# Minibinder variants against Caffeine-induced death protein 2

The target was Caffeine-induced death protein 2, from Agaricomycetes.

Target sequence: MPPRPPQLGSQAVHSASASTRTIHVNEETCHNISLFKELMKEYRKLDDSVTMRMNRSLAQFRDRDRMRADSASSNPQEESCAYFWKELVANWEKRSEIIHYCVDVVGESIQEKQNVMDSESPDSETHKSARSASYSDEVKRNQIRNELAIEAIVRQRSLDAFKSRCRFFNPPLNDPDSRKWWSGRPAH

Starting binder: QLRGARVTFDYDPATGDWAATFDFNYPGPELGRHALRILDILERMHKNDPEQVAEIREIMREIRGE

Modelled complex:
């Protein structure tokens, strides 16, 4: 008798429901700089998707609000803005986290090669190979760090678009993790 | 025509790896097109992992409706 799969989504960290699928992204991803840049470029397009869905949702709430003139304490436009703000912040947090992860992965690779150079004679083939690979990794790490500069530009654009549509919105004071993005400062 | 699929990336500290999760509870062919472009990149990243390539291709077929 097969056990009930731990796909019980209420008990698993990652969703095991039939409506989701998961593909692993490992440290090898960080070393293929061309594909990593393509991945970030596509991931950044999700901010535009949020804006488009936000526009449709806000138009629907305006129509409903006219029909419900006596709604008591409901603020459906603010609820919609709060929902999309959380989605946008989540996009920024995840992109920042994966970029910093890859900086650290390549940084560890550099450290390993430094350790080899420290333990081998400078004349050895092993030392020369490690020195060349370390230089290559330094170049990779700089390219990955440049993705943070691109993130700052894209994030500011997305923030401006959000603010223009949710002009009276303020992030909840009880969510300091999301509020740090409101000023447009880079998340270091 | 295309199924909607929203992609999210999450770090799993237990494995030390990131994971891309594709959620089909989101209608919208534009999300499906975005997911297909992400999956194309992931397929190239996993070209030496036949099990992951097979799963990626299955997700792509689901988005395309077959």
């Amino acid at each position: 008798m097969p056990p009930r799969p731990p796909q019980l989504g209420s008990q698993a960290v990652h969703s095991a429901s039939a409506s989701t699928r998961t593909i692993h992204v490992n440290e090898e991803t960080c070393h293929n700089i061309s594909l990593f840049k393509e991945l970030m470029k596509e991931y950044r397009k999700l901010d535009d998707s949020v804006t488009m869905r936000m526009n449709r949702s806000l138009a629907q709430f305006r129509d409903r609000d006219r029909m419900r003139a006596d709604s008591a304490s409901s603020n459906p436009q603010e609820e919609s803005c709060a929902y999309f703000w959380k989605e946008l912040v989540a996009n920024w947090e995840k992109r920042s986290e994966i970029i910093h992860y890859c900086v650290d992965v390549v940084g560890e690779s550099i450290q390993e090669k430094q350790n080899v150079m420290d333990s081998e004679s400078p004349d050895s083939e092993t030392h020369k190979s490690a020195r060349s690979a370390s230089y290559s990794d330094e170049v990779k790490r700089n390219q990955i760090r440049n993705e943070l500069a691109i993130e700052a530009i894209v994030r500011q654009r997305s923030l401006d678009a959000f603010k223009s549509r949710c002009r009276f919105f303020n992030p909840p004071l009880n969510d300091p993790d999301s509020r740090k993005w409101w000023s447009g400062r880079p998340a270091h | 025509q295309l199924r909607g699929a929203r992609v999210t990336f999450d770090y799993d500290p237990a494995t030390g790896d990131w994971a891309a999760t594709f959620d089909f509870n989101y209608p919208g062919p534009e999300l499906g097109r975005h997911a297909l472009r992400i999956l194309d990149i992931l397929e190239r990243m996993h070209k030496n992992d036949p099990e992951q390539v097979a799963e990626i291709r299955e997700i792509m077929r689901e988005i395309r409706g077959e």

All structures and outcomes here were computed rather than measured, and real binding may differ.

## The first strand and the helices

With R6N and E62I in the binder, the complex was predicted to be about as stable as before. Binder R6 had formed a salt bridge with target E87, whereas N6 found no lasting partner. Binder I62 lay against target R21 in place of another salt bridge. Those charge pairs seemed dispensable, or were offset by new packing, and the start remained the running best.

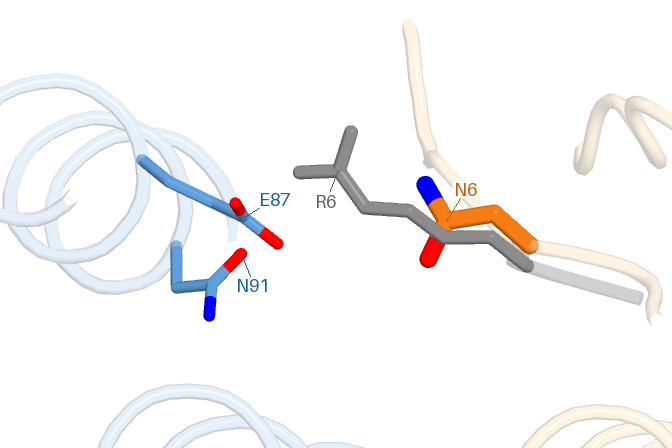
R6N near target E87 and N91, with the old side chain gray, the new one orange and target residues blue. Dashes in these pictures mark polar contacts in a single prediction; some don't hold up in repeat predictions, and the text doesn't count them.

Upon H46L, the modelled complex formed more readily. Binder H46 had hydrogen-bonded to the backbone of target H24, while L46 only grazed target I23, H24 and T29. Binder Q52 now also rested against target H24, although some contacts elsewhere disappeared. Leucine may have let its neighbors settle better, but its own contacts did not explain the gain. This design became the running best.

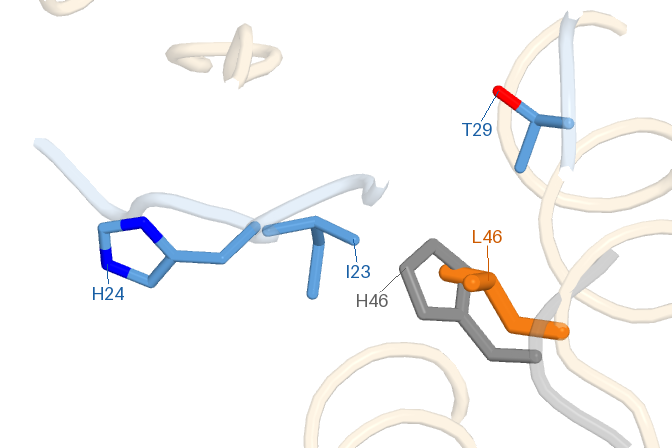
H46L beside target I23, H24 and T29.

## The strands and their surroundings

The D17K and I41K design was expected to bind more weakly than the running best. Binder K17 lost the aspartate's contact with target N26. Binder K41 still lay against target E38, L39 and E42 and added a salt bridge to E38. A charge beside the nonpolar target L39 may have cost more than the bridge returned, though either swap could have been responsible. Neither was kept.

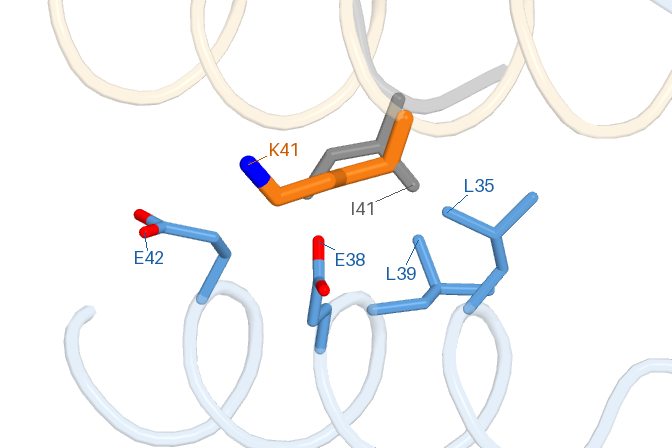
I41K among target L35, E38, L39 and E42.

For the Y11K design, predicted affinity stayed level with the running best. Neither tyrosine nor lysine at this first-strand position held a consistent target contact, which fitted the indifference. The running best was unchanged.

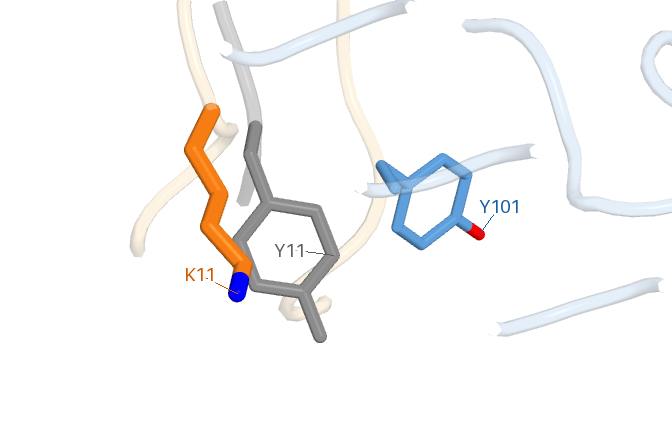
Y11K near target Y101.

After W18P and Y26S, the modelled binder held the target more loosely than the running best did, and the pair was dropped. Binder P18, in the second strand, retained the backbone hydrogen bond to target V25 and still met target I98 and Y101. In the loop, binder S26 lost the tyrosine's faint contacts. Proline offers less nonpolar surface than tryptophan and suits strands poorly, a plausible cause that was not tested alone.

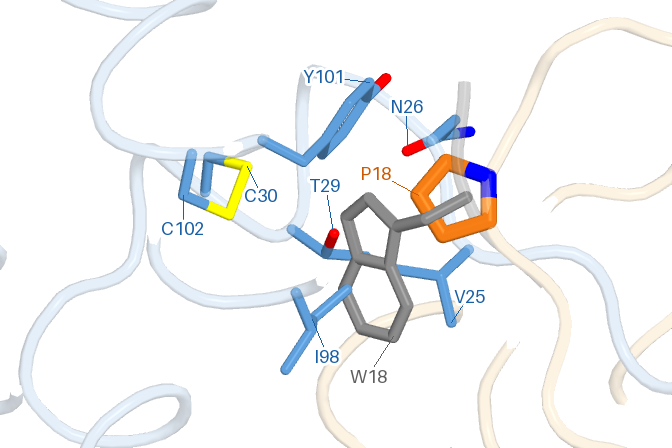
W18P with target V25, I98, Y101 and nearby residues.

Relative to the running best, Y11K with D17G seemed to favor complex formation in the prediction. Binder K11 again had no stable partner, and G17 traded contact with target N26 for a light touch on target V25 and Y101. Since Y11K alone had been neutral, the gain pointed to D17G, alone or together with K11. Removing the side chain may have eased the approach of the paired strands. Both swaps joined H46L in the running best.

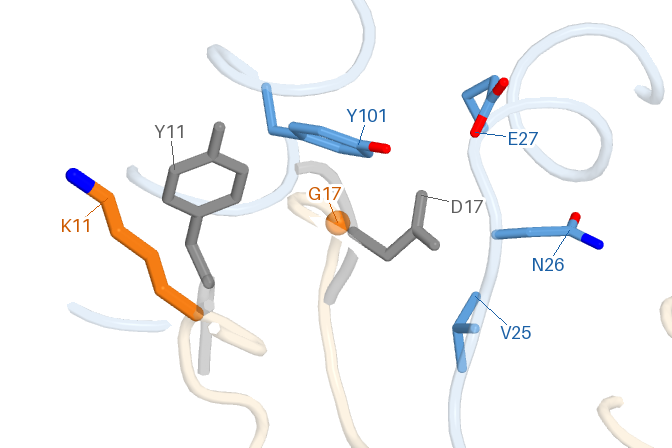
D17G and Y11K near target V25, N26, E27 and Y101.

## The helical faces and the loop

With I41F in the binder, the complex was predicted to be far less stable, and the swap was discarded. Binder I41, on the first helix, had nestled among target L35, E38, L39 and E42. F41 kept all but L35. The rigid ring probably fitted this stretch of target helix less well than the compact, branched isoleucine.

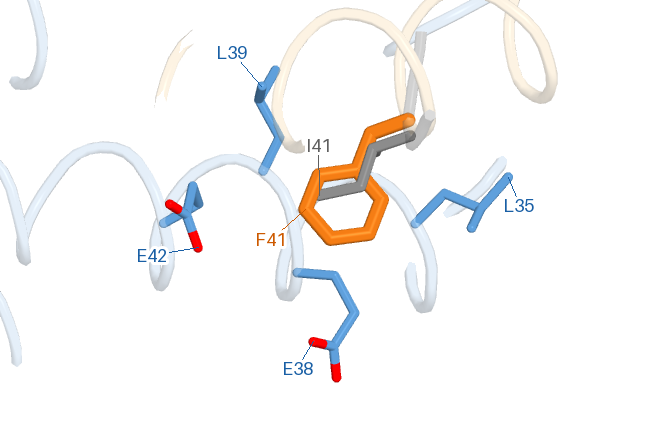
I41F among target L35, E38, L39 and E42.

Upon Y26L and I56L, the modelled complex formed less readily. Binder Y26 had brushed target R4, R53 and Y83, and L26 reached only Y83. On the second helix, binder L56 merely skimmed target I23, where isoleucine had packed. Either loss could have mattered, and neither swap was retained.

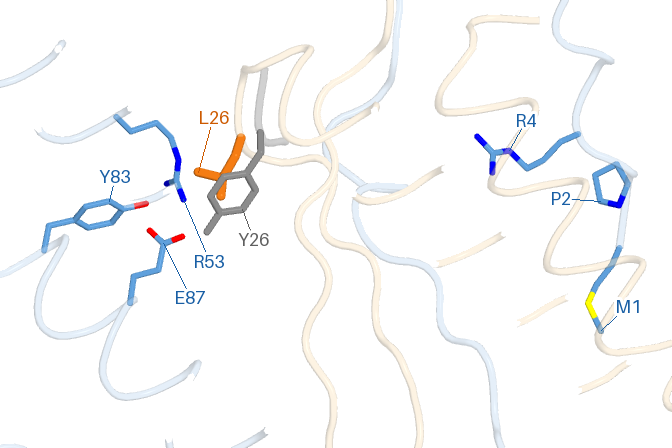
Y26L with target R4, R53, Y83 and nearby residues.

The A20T and L39F design was expected to bind far more weakly than the running best and was set aside. Binder T20 kept its backbone pairing with target I23 and added a hydrogen bond to target Y43. Binder F39 reached target I23, which the leucine had not, while binder F9 lost contact with target L39. One or both larger side chains may have crowded the region despite the new contacts.

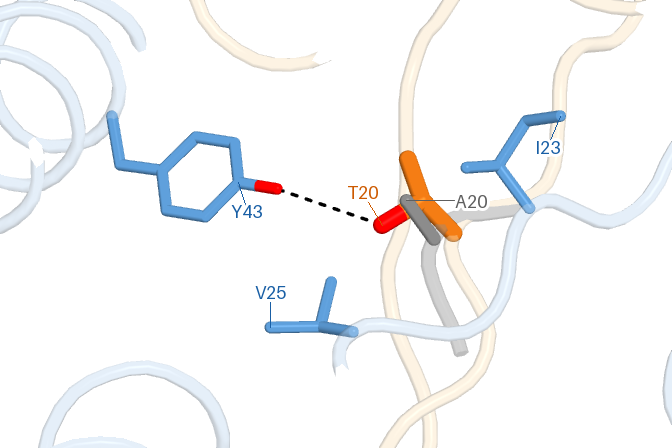
A20T beside target I23, V25 and Y43.

For the N25M design, computed affinity stayed level. Binder N25, in the loop, had only grazed target S19, whereas methionine lay against both target R4 and S19. Extra contact with these possibly mobile loop residues brought no evident benefit, and the swap was not carried forward.

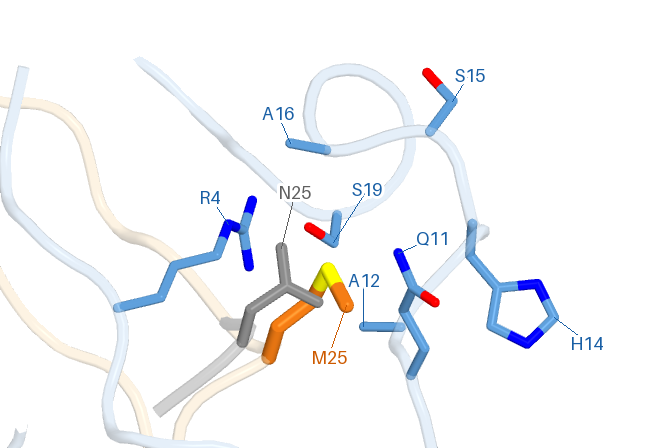
N25M with target R4, S19 and nearby residues.

## Around the target strand

After E62D, the binder was predicted to hold the target about as tightly as the running best did. The shorter acid on the second helix preserved the salt bridge to target R21, whose long, flexible side chain could presumably adjust. Binder E62 stayed.

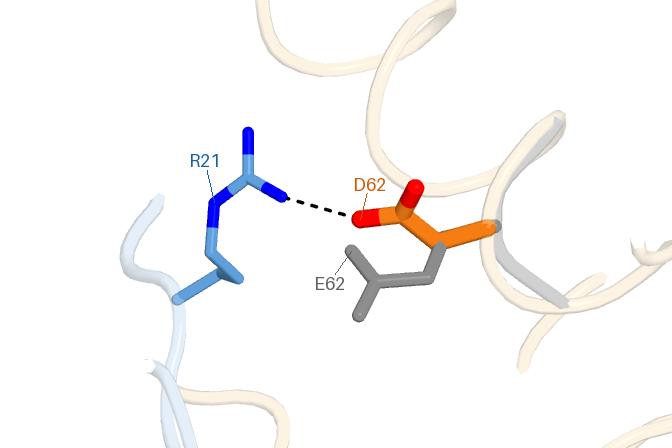
E62D beside target R21.

Relative to the running best, F22G seemed to strongly disfavor the modelled complex and was rejected. The backbone hydrogen bond to target R21 survived, but binder D23 lost contact with target T20, and binder R6 lost its hydrogen bond to target N91. Binder F22 had shown no steady side-chain packing with the target in the running best, so its ring may have supported the binder's own fold and held the second strand in place.

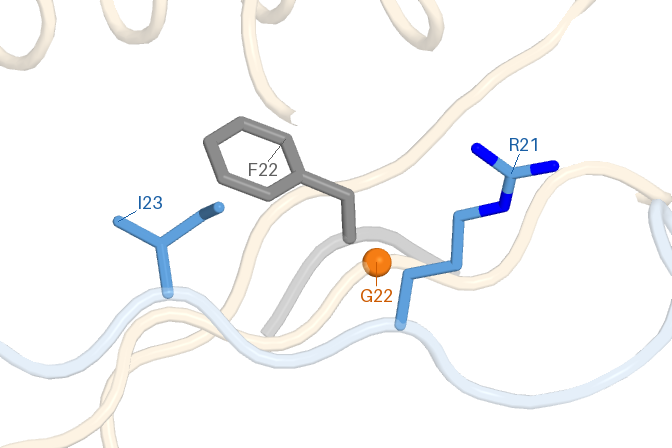
F22G near target R21 and I23.

With F22S in the binder, the complex was predicted to be less stable, and F22 stayed. Serine also kept the backbone bond to target R21, but the bond from binder F24 to target S19 disappeared. Both replacements removed the ring, and glycine's added flexibility might explain its larger penalty.

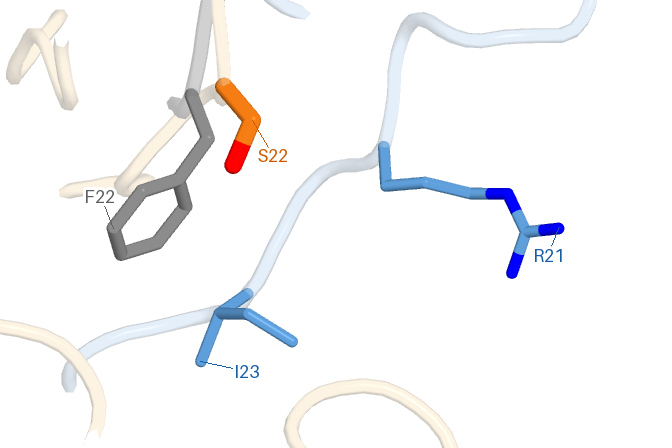
F22S near target R21 and I23.

## Across the target helices and strand

Upon F9Y and E30F, the computed complex formed less readily. Binder F9 had packed against target L39, Y43 and I98, and tyrosine lost L39. On the first helix, binder F30 met target S49, where glutamate had only brushed target M52. A hydroxyl may have been unwelcome in the largely nonpolar patch, but the swaps were not separated. Both were dropped.

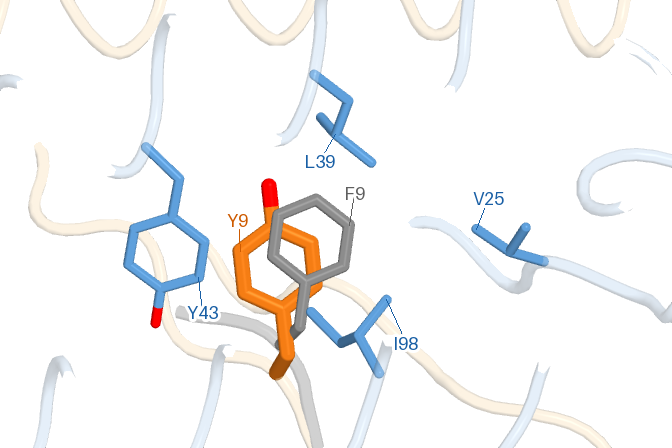
F9Y among target V25, L39, Y43 and I98.

The T21W and I41F design was expected to bind far more weakly than the running best and was not kept. Binder W21 only skimmed the target strand, where threonine had rested on target T20. Binder F41 lost target L35 and L39, and the salt bridge from binder R44 to target E38 broke. I41F alone had already carried a large predicted penalty, so the part played by T21W remained unclear.

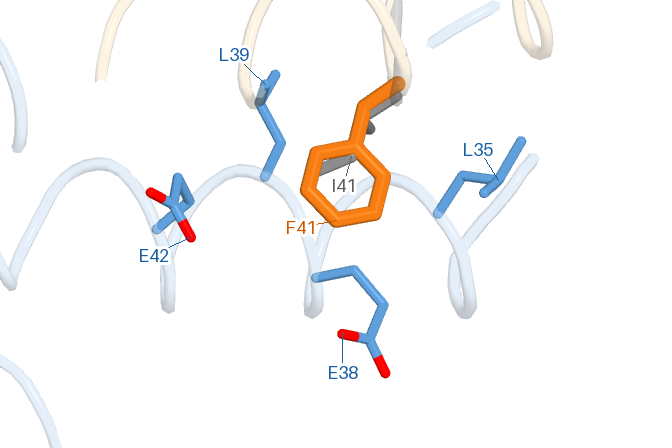
I41F with target L35, E38, L39 and E42.

For the R44H and I59W design, predicted affinity stayed level. Binder H44 still touched target L35 but gave up the salt bridge to target E38. Binder W59 added target T22 to the isoleucine's contacts with target R21 and I23. The swaps may have been individually mild or may have cancelled, and the running best stood.

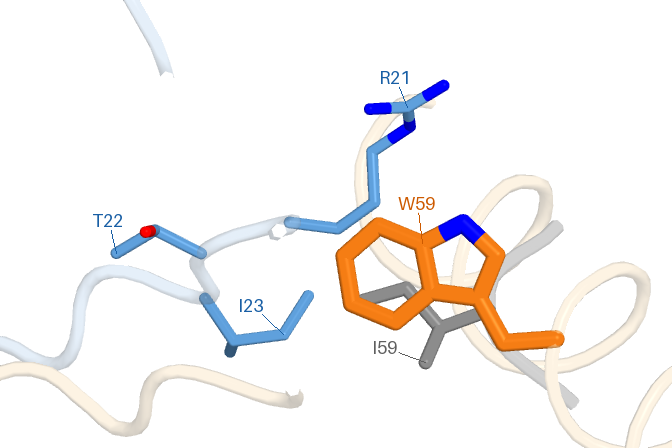
I59W beside target R21, T22 and I23.

After I38W and E55W, the modelled binder held the target more loosely than the running best did. Binder W38 added target Y43 to its contacts, while nearby binder I41 lost target E42. Binder W55 exchanged a salt bridge with target R21 and contact with target I23 for packing on R21 and a hydrogen bond to the target T22 backbone. Added bulk or lost charge could have been responsible, and neither swap was kept.

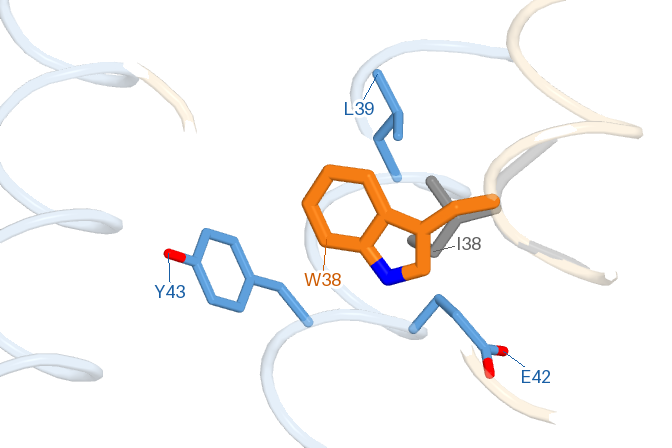
I38W beside target L39, E42 and Y43.

Relative to the running best, D23N with L31M seemed to leave predicted complex formation unaffected. Binder N23 rested on target T20 as aspartate had, suggesting that the charge mattered little. Binder M31, like the leucine before it, made only glancing contact with target L46 and S49. The pair was not adopted.

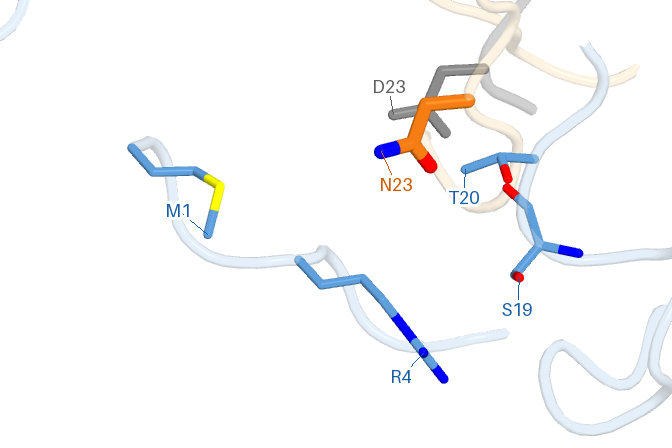
D23N near target M1, R4, S19 and T20.

## The whole interface

The best design overall carried Y11K, D17G and H46L. It was predicted to bind far better than the start, with a confidently modelled interface.

Final binder: QLRGARVTFDKDPATGGWAATFDFNYPGPELGRHALRILDILERMLKNDPEQVAEIREIMREIRGE

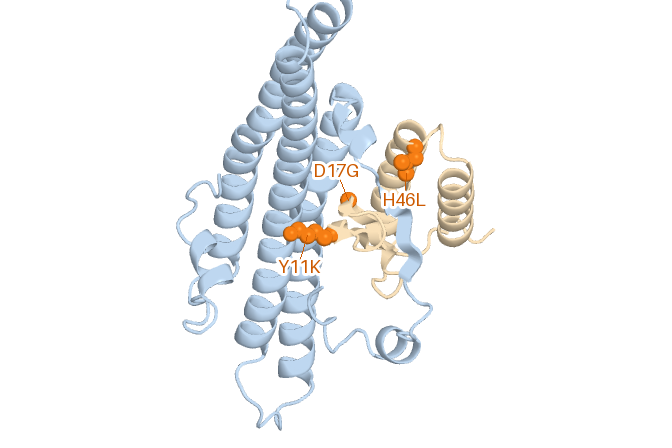
The final complex, with the target pale blue, the binder pale orange and side chains that differ from the start as orange spheres.

The predictions favored a binder that paired its backbone with the target strand, through binder W18, A20, F22 and F24 opposite target V25, I23, R21 and S19. Around that pairing, binder F9 and W18 covered target L39, Y43, I98 and Y101, while binder I38, I41 and M45 met the helix around target L39, and binder I56 and I59 covered target I23.

The clearest preferences in the binder were compact isoleucine over phenylalanine at 41, and phenylalanine over small residues at 22. Leucine was favored at 46, as was glycine at 17 alongside K11. Paired swaps suggested, less firmly, keeping F9, W18, Y26, I38, I56 and a small residue at 20.

Acidic binder residues faced target R21, and basic ones faced target E38, E42 and E87, although several of these salt bridges were lost in designs with no net predicted cost. The predictions argued against adding bulk or charge to the snug nonpolar center, even where doing so created new contacts, and against stripping the aromatic side chains from the pairing strand.